# Designing a minibinder for a Zymoseptoria SnoaL-like protein

How can a small protein cover a surface where greasy side chains lie right beside charged ones? This site on a SnoaL-like domain-containing protein from Zymoseptoria posed that problem, with strands displaying hydrophobic, acidic and basic groups, and loops offering aromatic rings. All structures here were computed, so every effect on binding is a prediction, not a measurement.

Target sequence: MSKSKASPPQGKTSKVDEPGTSPPSPDISTEELTAMLIKIGHAGMKALNNRDWNGRDDDQNFHKLLSPEFRVRFWNNPKGLSMAENAKWMREFVLEKYPEHRVEVIQVTPKVFEKEGTAVMYTECDEHNAPPGVVTRVIYEFKWRKEEDGWRCFHMSSMRAFQ

Starting binder, 78 residues: MTVRERIAARLDDIEGLLEQVGTDIDGVISFLAGFHASDQDVPIPTEEELDEMSDEDFNAYLNEWISFQKRYLAVRNS

Predicted structure:
């Protein structure tokens, strides 16, 4: 049986000019999704380091990968934040206070749960200079699920980790 | 009660996790507490704030940390 999804040309110029990526296909293999999640984990932190809130880089348009129900949750905010609210918080309360803050990605570790149509992605990071001269190990947990038009991230949280 | 004493009271429950993570009570305090005096917009409590939490709030926070570490380690070690 043919597995080919060969289709008419899609117009390469529009794909090249489009910021970010489309959500991974619902038909994507676990192996391919795992590889894409690793790239997305690195790209997200690179965007933060570049202070690229507008998604100027193709690799950094994480917003197109978010579920409409996406929330960021912290210990002291059980209702959670949208990504825009989290970005505003990060700018106003962290980056304005600590302008030399940057994130070094140590490892991105995804796991796909095929039967459930969900995945999790852990991005282990060293956060530098918040406060100046301090390094803090932080683990970000991103939860993904298969939605009608592709895989989307619906939850992010973080926790300090190993020292 | 200090955060150290509060964690120590839970040690029977979490000692295996601490061994798996490669840390001790001091490490857990370092994971739970921030570096500066309270800035109420910072999402991480200070050590003083941890000392002053109700038992209910402290145990909820510690349980969240435990659950997060277990989820992370299960994936990391798979």
């Amino acid at each position: 049986m043919s597995k080919s999804k060969a289709s008419p040309p899609q117009g390469k110029t529009s794909k090249v000019d489009e910021p970010g990526t489309s959500p991974p296909s619902p038909d994507i293999s676990t192996e391919e999704l795992t590889a894409m999640l690793i790239k997305i984990g690195h790209a997200g932190m690179k965007a933060l380091n570049n202070r690229d809130w507008n998604g100027r880089d193709d690799d950094q348009n994480f917003h197109k990968l978010l579920s409409p129900e996406f929330r960021v949750r912290f210990w002291n905010n059980p209702k959670g934040l949208s990504m825009a609210e989290n970005a505003k918080w990060m700018r106003e309360f962290v980056l304005e206070k600590y302008p030399e803050h940057r994130v070094e990605v140590i490892q991105v570790t995804p796991k796909v749960f095929e039967k459930e149509g969900t995945a999790v992605m852990y991005t282990e990071c060293d956060e530098h200079n918040a406060p100046p001269g301090v390094v803090t190990r932080v683990i970000y947990e991103f939860k993904w699920r298969k939605e009608e038009d592709g895989w989307r991230c619906f939850h992010m949280s973080s926790m300090r980790a190993f020292q | 009660m200090t955060v150290r004493e509060r964690i120590a009271a839970r040690l029977d429950d979490i000692e295996g996790l601490l061994e798996q993570v490669g840390t001790d009570i001091d490490g857990v305090i370092s994971f739970l507490a921030g570096f500066h005096a309270s800035d109420q917009d910072v999402p991480i409590p200070t050590e003083e704030e941890l000392d002053e939490m109700s038992d209910e709030d402290f145990n909820a926070y510690l349980n969240e940390w435990i659950s997060f570490q277990k989820r992370y380690l299960a994936v990391r070690n798979s």

Initially, the binder's fourth helix laid F68, Y72 and V75 on the target's strands, while its R71 and R76 paired with target E141 and E124. The binder's second helix and following loop met target R160 to F162, and that loop continued past target W75 and W89. Each trial altered the incumbent, the best binder so far.

## Trial 1

R76E with S78H was inferior by the score. Binder R76 had hydrogen-bonded to target Q107 and formed a salt bridge with E124. Glutamate put like charges together instead, a plausible penalty. Binder H78 lost serine's faint contact with target K111.

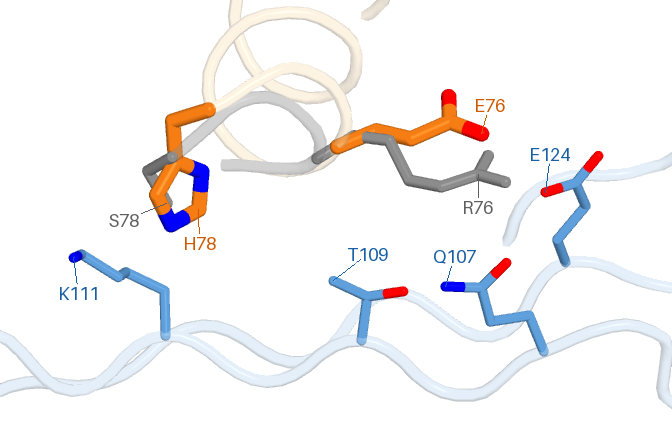
R76E and S78H near target Q107, K111 and E124, with old side chains gray, new ones orange and target residues blue. The close-ups each come from a single predicted structure, whose polar contacts are dashed; the discussion ignores those that don't recur across predictions.

## Trial 2

R71K with R76N was predicted to be severely damaging. Both arginines had formed salt bridges, to target E141 and E124 respectively. Lysine keeps the charge with different geometry, while asparagine is short and neutral. The binder could not be placed reliably, so the new contacts were unknown.

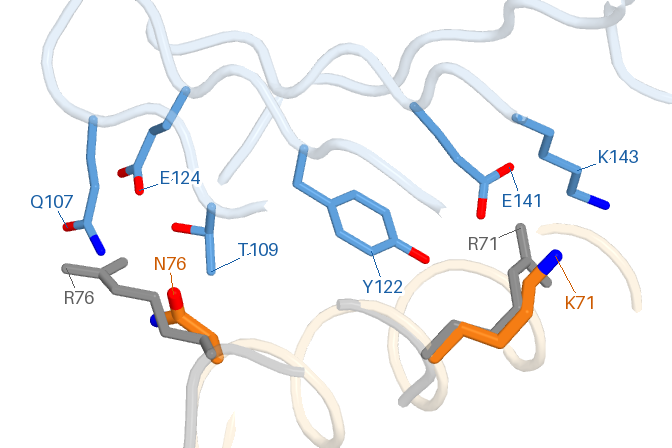
R71K and R76N near target E124, E141 and K143.

## Trial 3

D39Y with R76M was predicted to be tolerated, and the incumbent stayed. Binder Y39 gave up the salt bridge to target K97, while binder M76 exchanged arginine's polar contacts for packing against target T109. Neither salt bridge appeared indispensable.

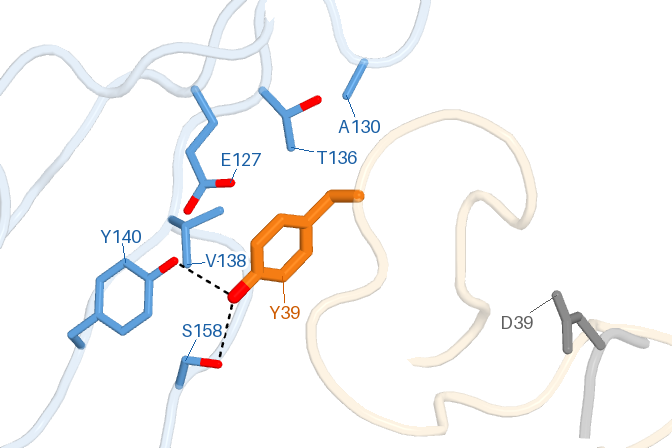
D39Y, with the old binder overlaid on the new pose, near target T136, V138 and Y140.

## Trial 4

With V75M and R76N, the modelled interface deteriorated sharply. Binder V75 had rested on target K111 and Y122, and no dependable pose emerged to show what replaced this. R76N was shared with trial 2, making it a suspect, but it was never tested alone.

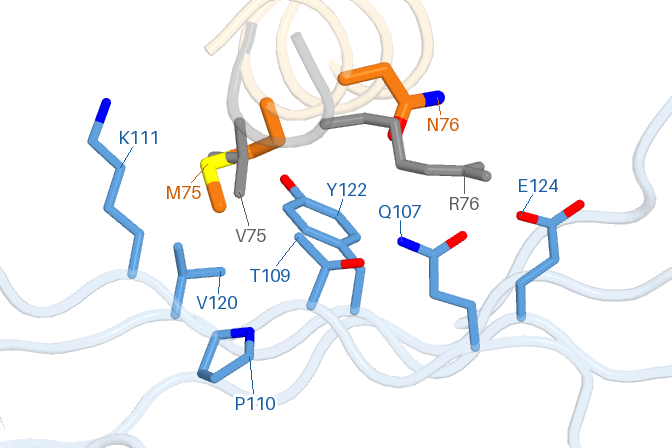
V75M and R76N near target K111, Y122 and E124.

## Trial 5

L18I with V42D was superior by the score and became the incumbent. Binder position 18 stayed out of contact, and D42 lost valine's glancing contacts with target N76 and W89. Elsewhere, binder E64 reached target W75 and binder Q69 hydrogen-bonded to the target R160 backbone, although binder F31 and P45 lost some packing. Any benefit was probably indirect.

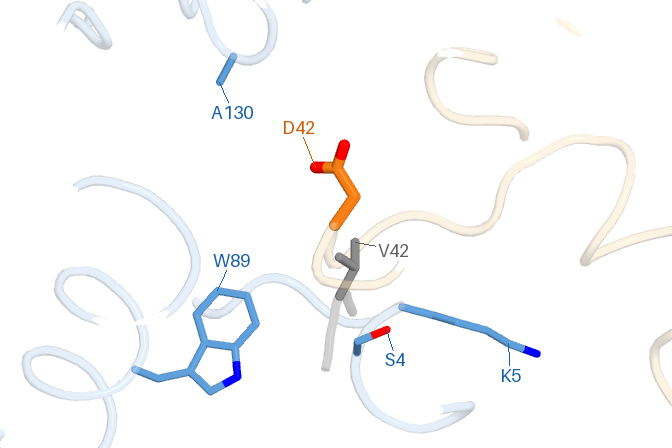
V42D near target S4, K5 and W89.

## Trial 6

F35P with P43M left predicted binding about unchanged, and neither was kept. In the binder's loop, P35 gave up packing on target V134 and T136, whereas M43 settled against target F74. Loss and gain may have cancelled.

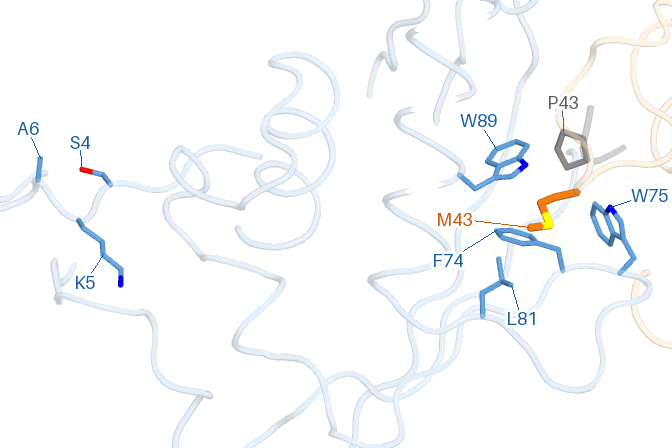
P43M near target F74, W75 and W89.

## Trial 7

I44E with Q69M scored level with the incumbent, which stayed. Binder E44 added a salt bridge to target R160, and binder M69 traded contacts with target R160 and F162 for packing on I139. Binder S30 and D39 lost polar contacts, perhaps offsetting the new charge pair.

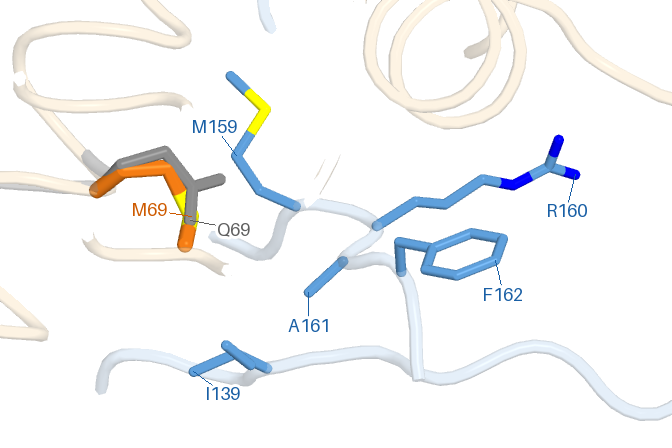
Q69M near target I139, R160 and F162.

## Trial 8

P43S with Y72I was predicted to bind far more weakly. Binder Y72 had packed on target Y122 and I139 while hydrogen-bonding to E124, but isoleucine retained only I139. Since binder S43 gained packing on target F74 and W89, the missing ring and hydroxyl seemed the likelier cause.

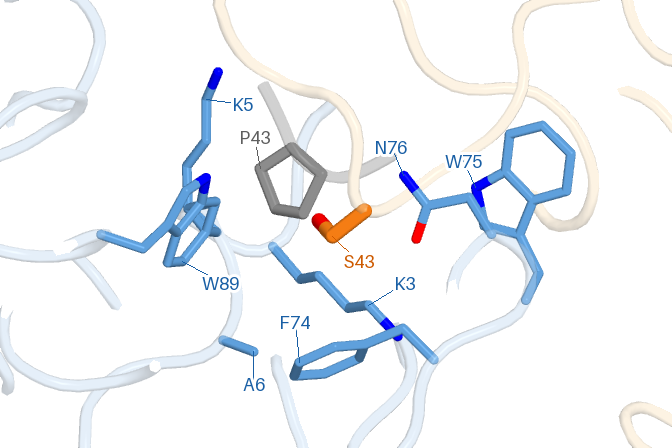
P43S near target F74, W75 and W89.

## Trial 9

F31M with F35P improved the modelled interface, giving a new incumbent. Binder M31 covered target A161 and F162 as phenylalanine had, while P35 left target V134 and T136 and only grazed R160. The contacts did not explain the gain, though proline might have stiffened the loop.

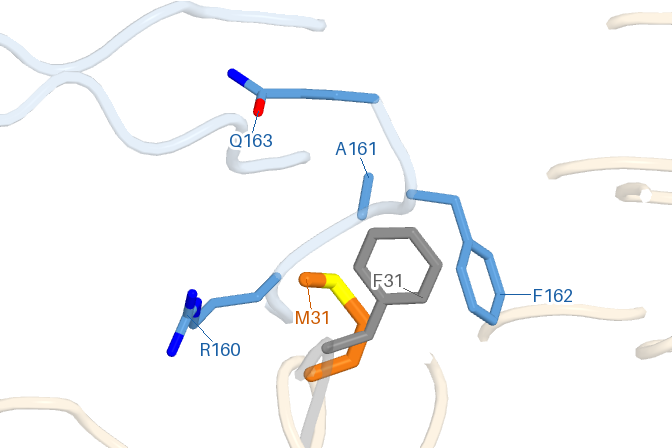
F31M near target R160, A161 and F162.

## Trial 10

F68Y with R71A was much less likely to bind, by the model. Binder Y68 gained hydrogen bonds to the backbone of target I139, E141 and S157, but A71 could not maintain the salt bridge to E141. Extra hydrogen bonds need not pay, because burying a hydroxyl costs its bonds to water.

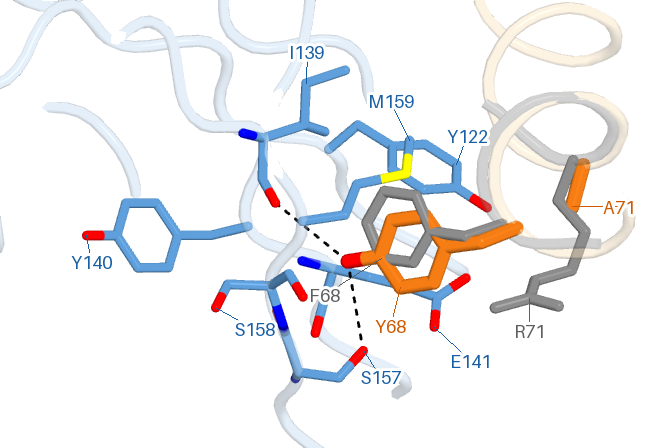
F68Y and R71A near target I139, E141 and S157.

## Trial 11

D42N with R71A was predicted to bind more weakly. Binder position 42 merely moved its faint contact from target N76 to W89, while A71 again lost the pairing with target E141. Together with trial 10, this suggested that the salt bridge mattered despite the like charge of nearby target K143.

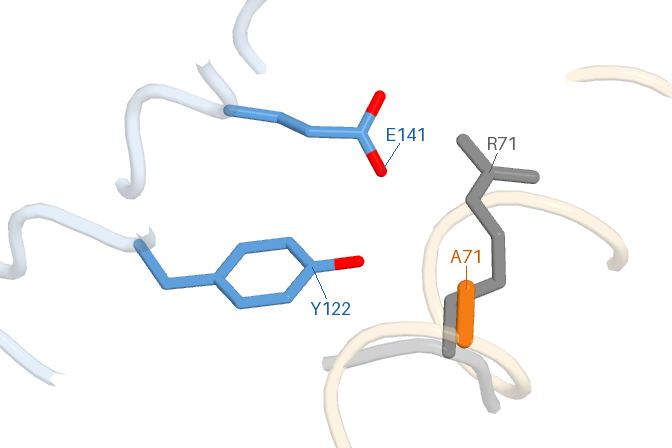
R71A near target Y122 and E141.

## Trial 12

F68I with V75Y proved greatly inferior by the score. Binder F68 had spanned target I139, E141, S158 and M159, whereas isoleucine reached only M159. Binder Y75 added target F113 and V120 to valine's contacts. Lost coverage at 68 was a plausible cause, but the bulk at 75 could also have hurt.

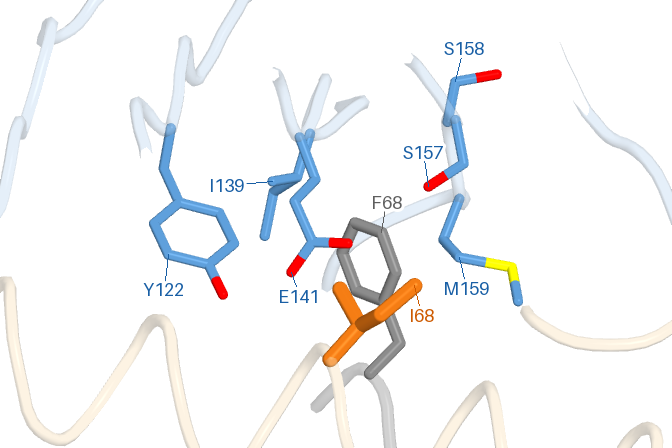
F68I near target I139, E141, S158 and M159.

## Trial 13

G34M with W65F was predicted to be tolerated, without displacing the incumbent. Binder M34, like glycine, only brushed target R160. Binder F65 preserved tryptophan's packing on target M159 and F162, suggesting that a smaller ring sufficed.

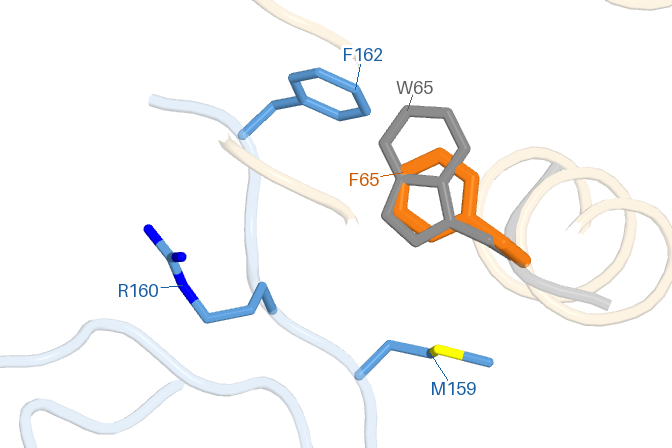
W65F near target M159 and F162.

## Trial 14

The modelled interface deteriorated with S30T, F68Y and Q69Y. Binder T30 packed on target F162 but lost serine's backbone hydrogen bond to R160. Binder Y68 again bonded to the target's strand backbone, and Y69 kept its bond to target R160 while adding packing on I139, M159 and A161. A richer set of contacts did not mean a better design.

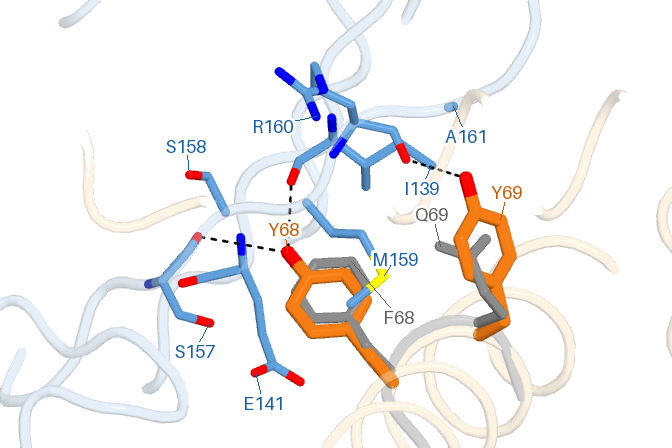
F68Y and Q69Y near target I139, S157, M159 and R160.

## Trial 15

G34Q, Q69M and R76M together were predicted to be advantageous and were carried forward. Binder Q34 only skimmed target R160, and M69 lost glutamine's hydrogen bond to it. Binder R76 had by now only faint contact with target T109 and E124, whereas methionine packed on T109. That packing may have helped, although both methionines had earlier appeared in neutral trials.

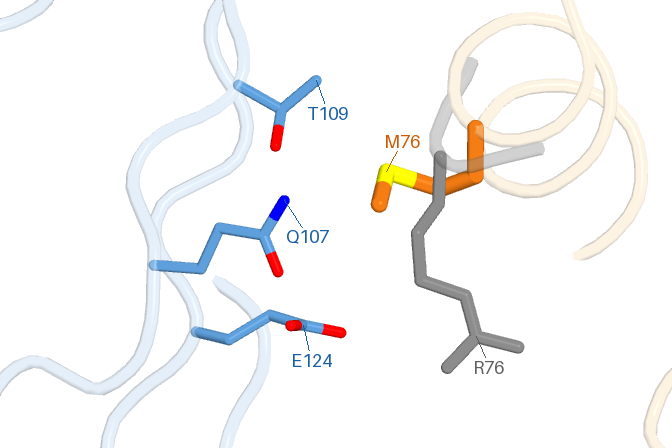
R76M near target Q107, T109 and E124.

## Trial 16

P45D with W65V was less likely to bind, by the model. Binder D45 lost proline's light contact with target W75, and V65 packed on W75 instead of M159. The pose shifted, costing binder S30 its bond to target R160. Valine was perhaps too short to do an aromatic ring's job.

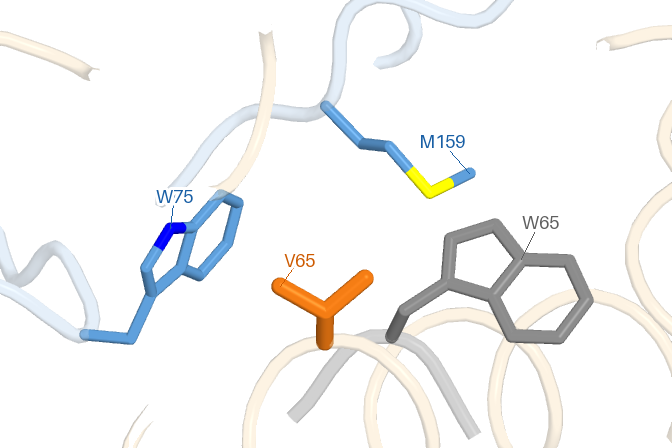
W65V near target W75 and M159.

## Trial 17

M31L, M53Q and V75Y were predicted to be heavily damaging in combination. Binder L31 kept methionine's contacts, but Q53 no longer packed on target W75. Binder Y75 spread further and hydrogen-bonded to the backbone of target K111 and V120. The pose moved and other contacts with target W75 disappeared, suggesting that this local gain came at a wider cost.

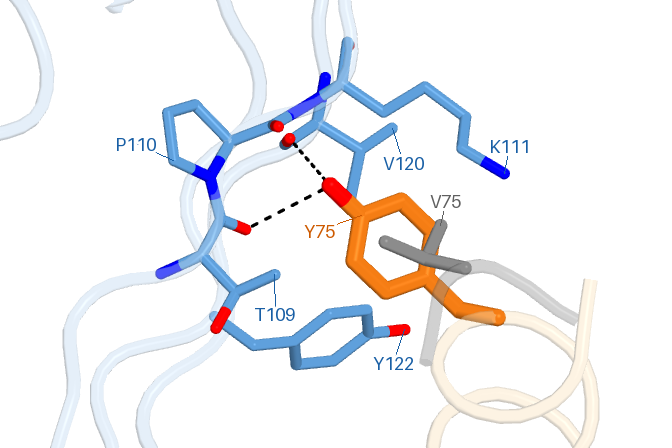
V75Y near target T109, K111, V120 and Y122.

## Trial 18

With M31Y, A33E and E64M, the design was far inferior by the score. Binder Y31 added hydrogen bonds to target R137, R160 and A161, and M64 kept glutamate's packing on target W75. However, the pose shifted, and binder positions 30 and 33 lost their backbone hydrogen bonds to target R160, which may have outweighed the additions.

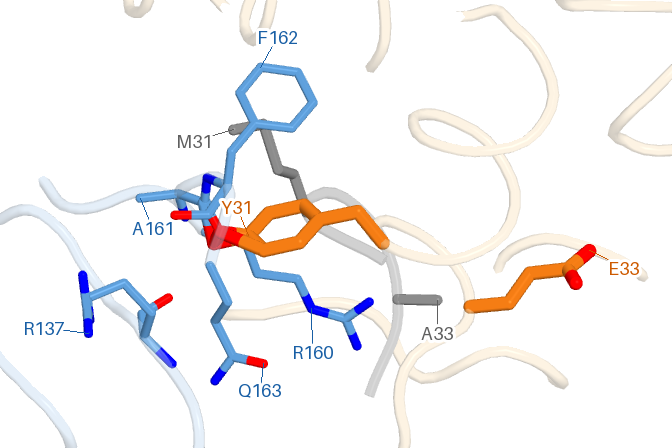
M31Y and A33E, with the old binder overlaid on the new pose, near target R137, R160 and A161.

## The resulting design

The best design came from trial 15 and carried L18I, F31M, G34Q, F35P, V42D, Q69M and R76M. It was far superior to the start by the score, with a confidently predicted interface.

Final sequence: MTVRERIAARLDDIEGLIEQVGTDIDGVISMLAQPHASDQDDPIPTEEELDEMSDEDFNAYLNEWISFMKRYLAVMNS

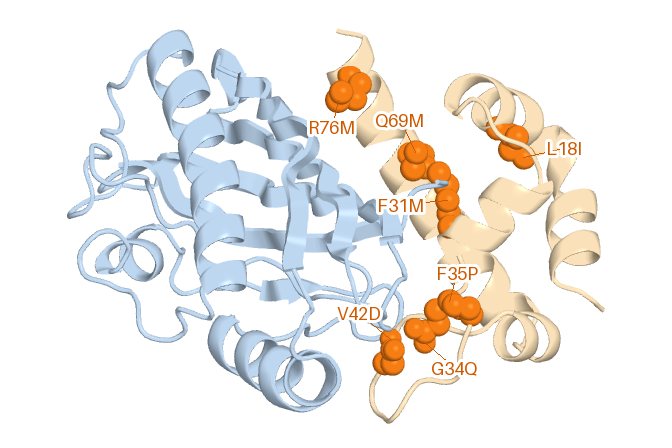
The final complex, with the target pale blue, the binder pale orange and substituted side chains as orange spheres.

## What this target wants

Because substitutions always came in groups, preferences at single positions remain inferences. Along the binder's fourth helix, the predictions favored phenylalanine at 68 over target I139 and M159, arginine at 71 beside E141, and tyrosine at 72 to combine packing with a hydrogen bond to E124. They also favored an aromatic ring at 65 against target M159, compact valine at 75 against K111 and Y122, and methionine at 76 against T109.

Elsewhere, the favored design placed binder M31 on target R160 to F162, held R160 through the backbones of binder S30 and A33, and gathered binder P43, M53, D57, Y61 and E64 around target W75.

The predictions argued against losing the aromatic rings at binder 65, 68 or 72, or the charge at 71. They also disfavored tyrosine at 68, larger residues at 75, and glutamate or asparagine at 76. New hydrogen bonds were repeatedly a poor trade when established contacts were lost alongside them.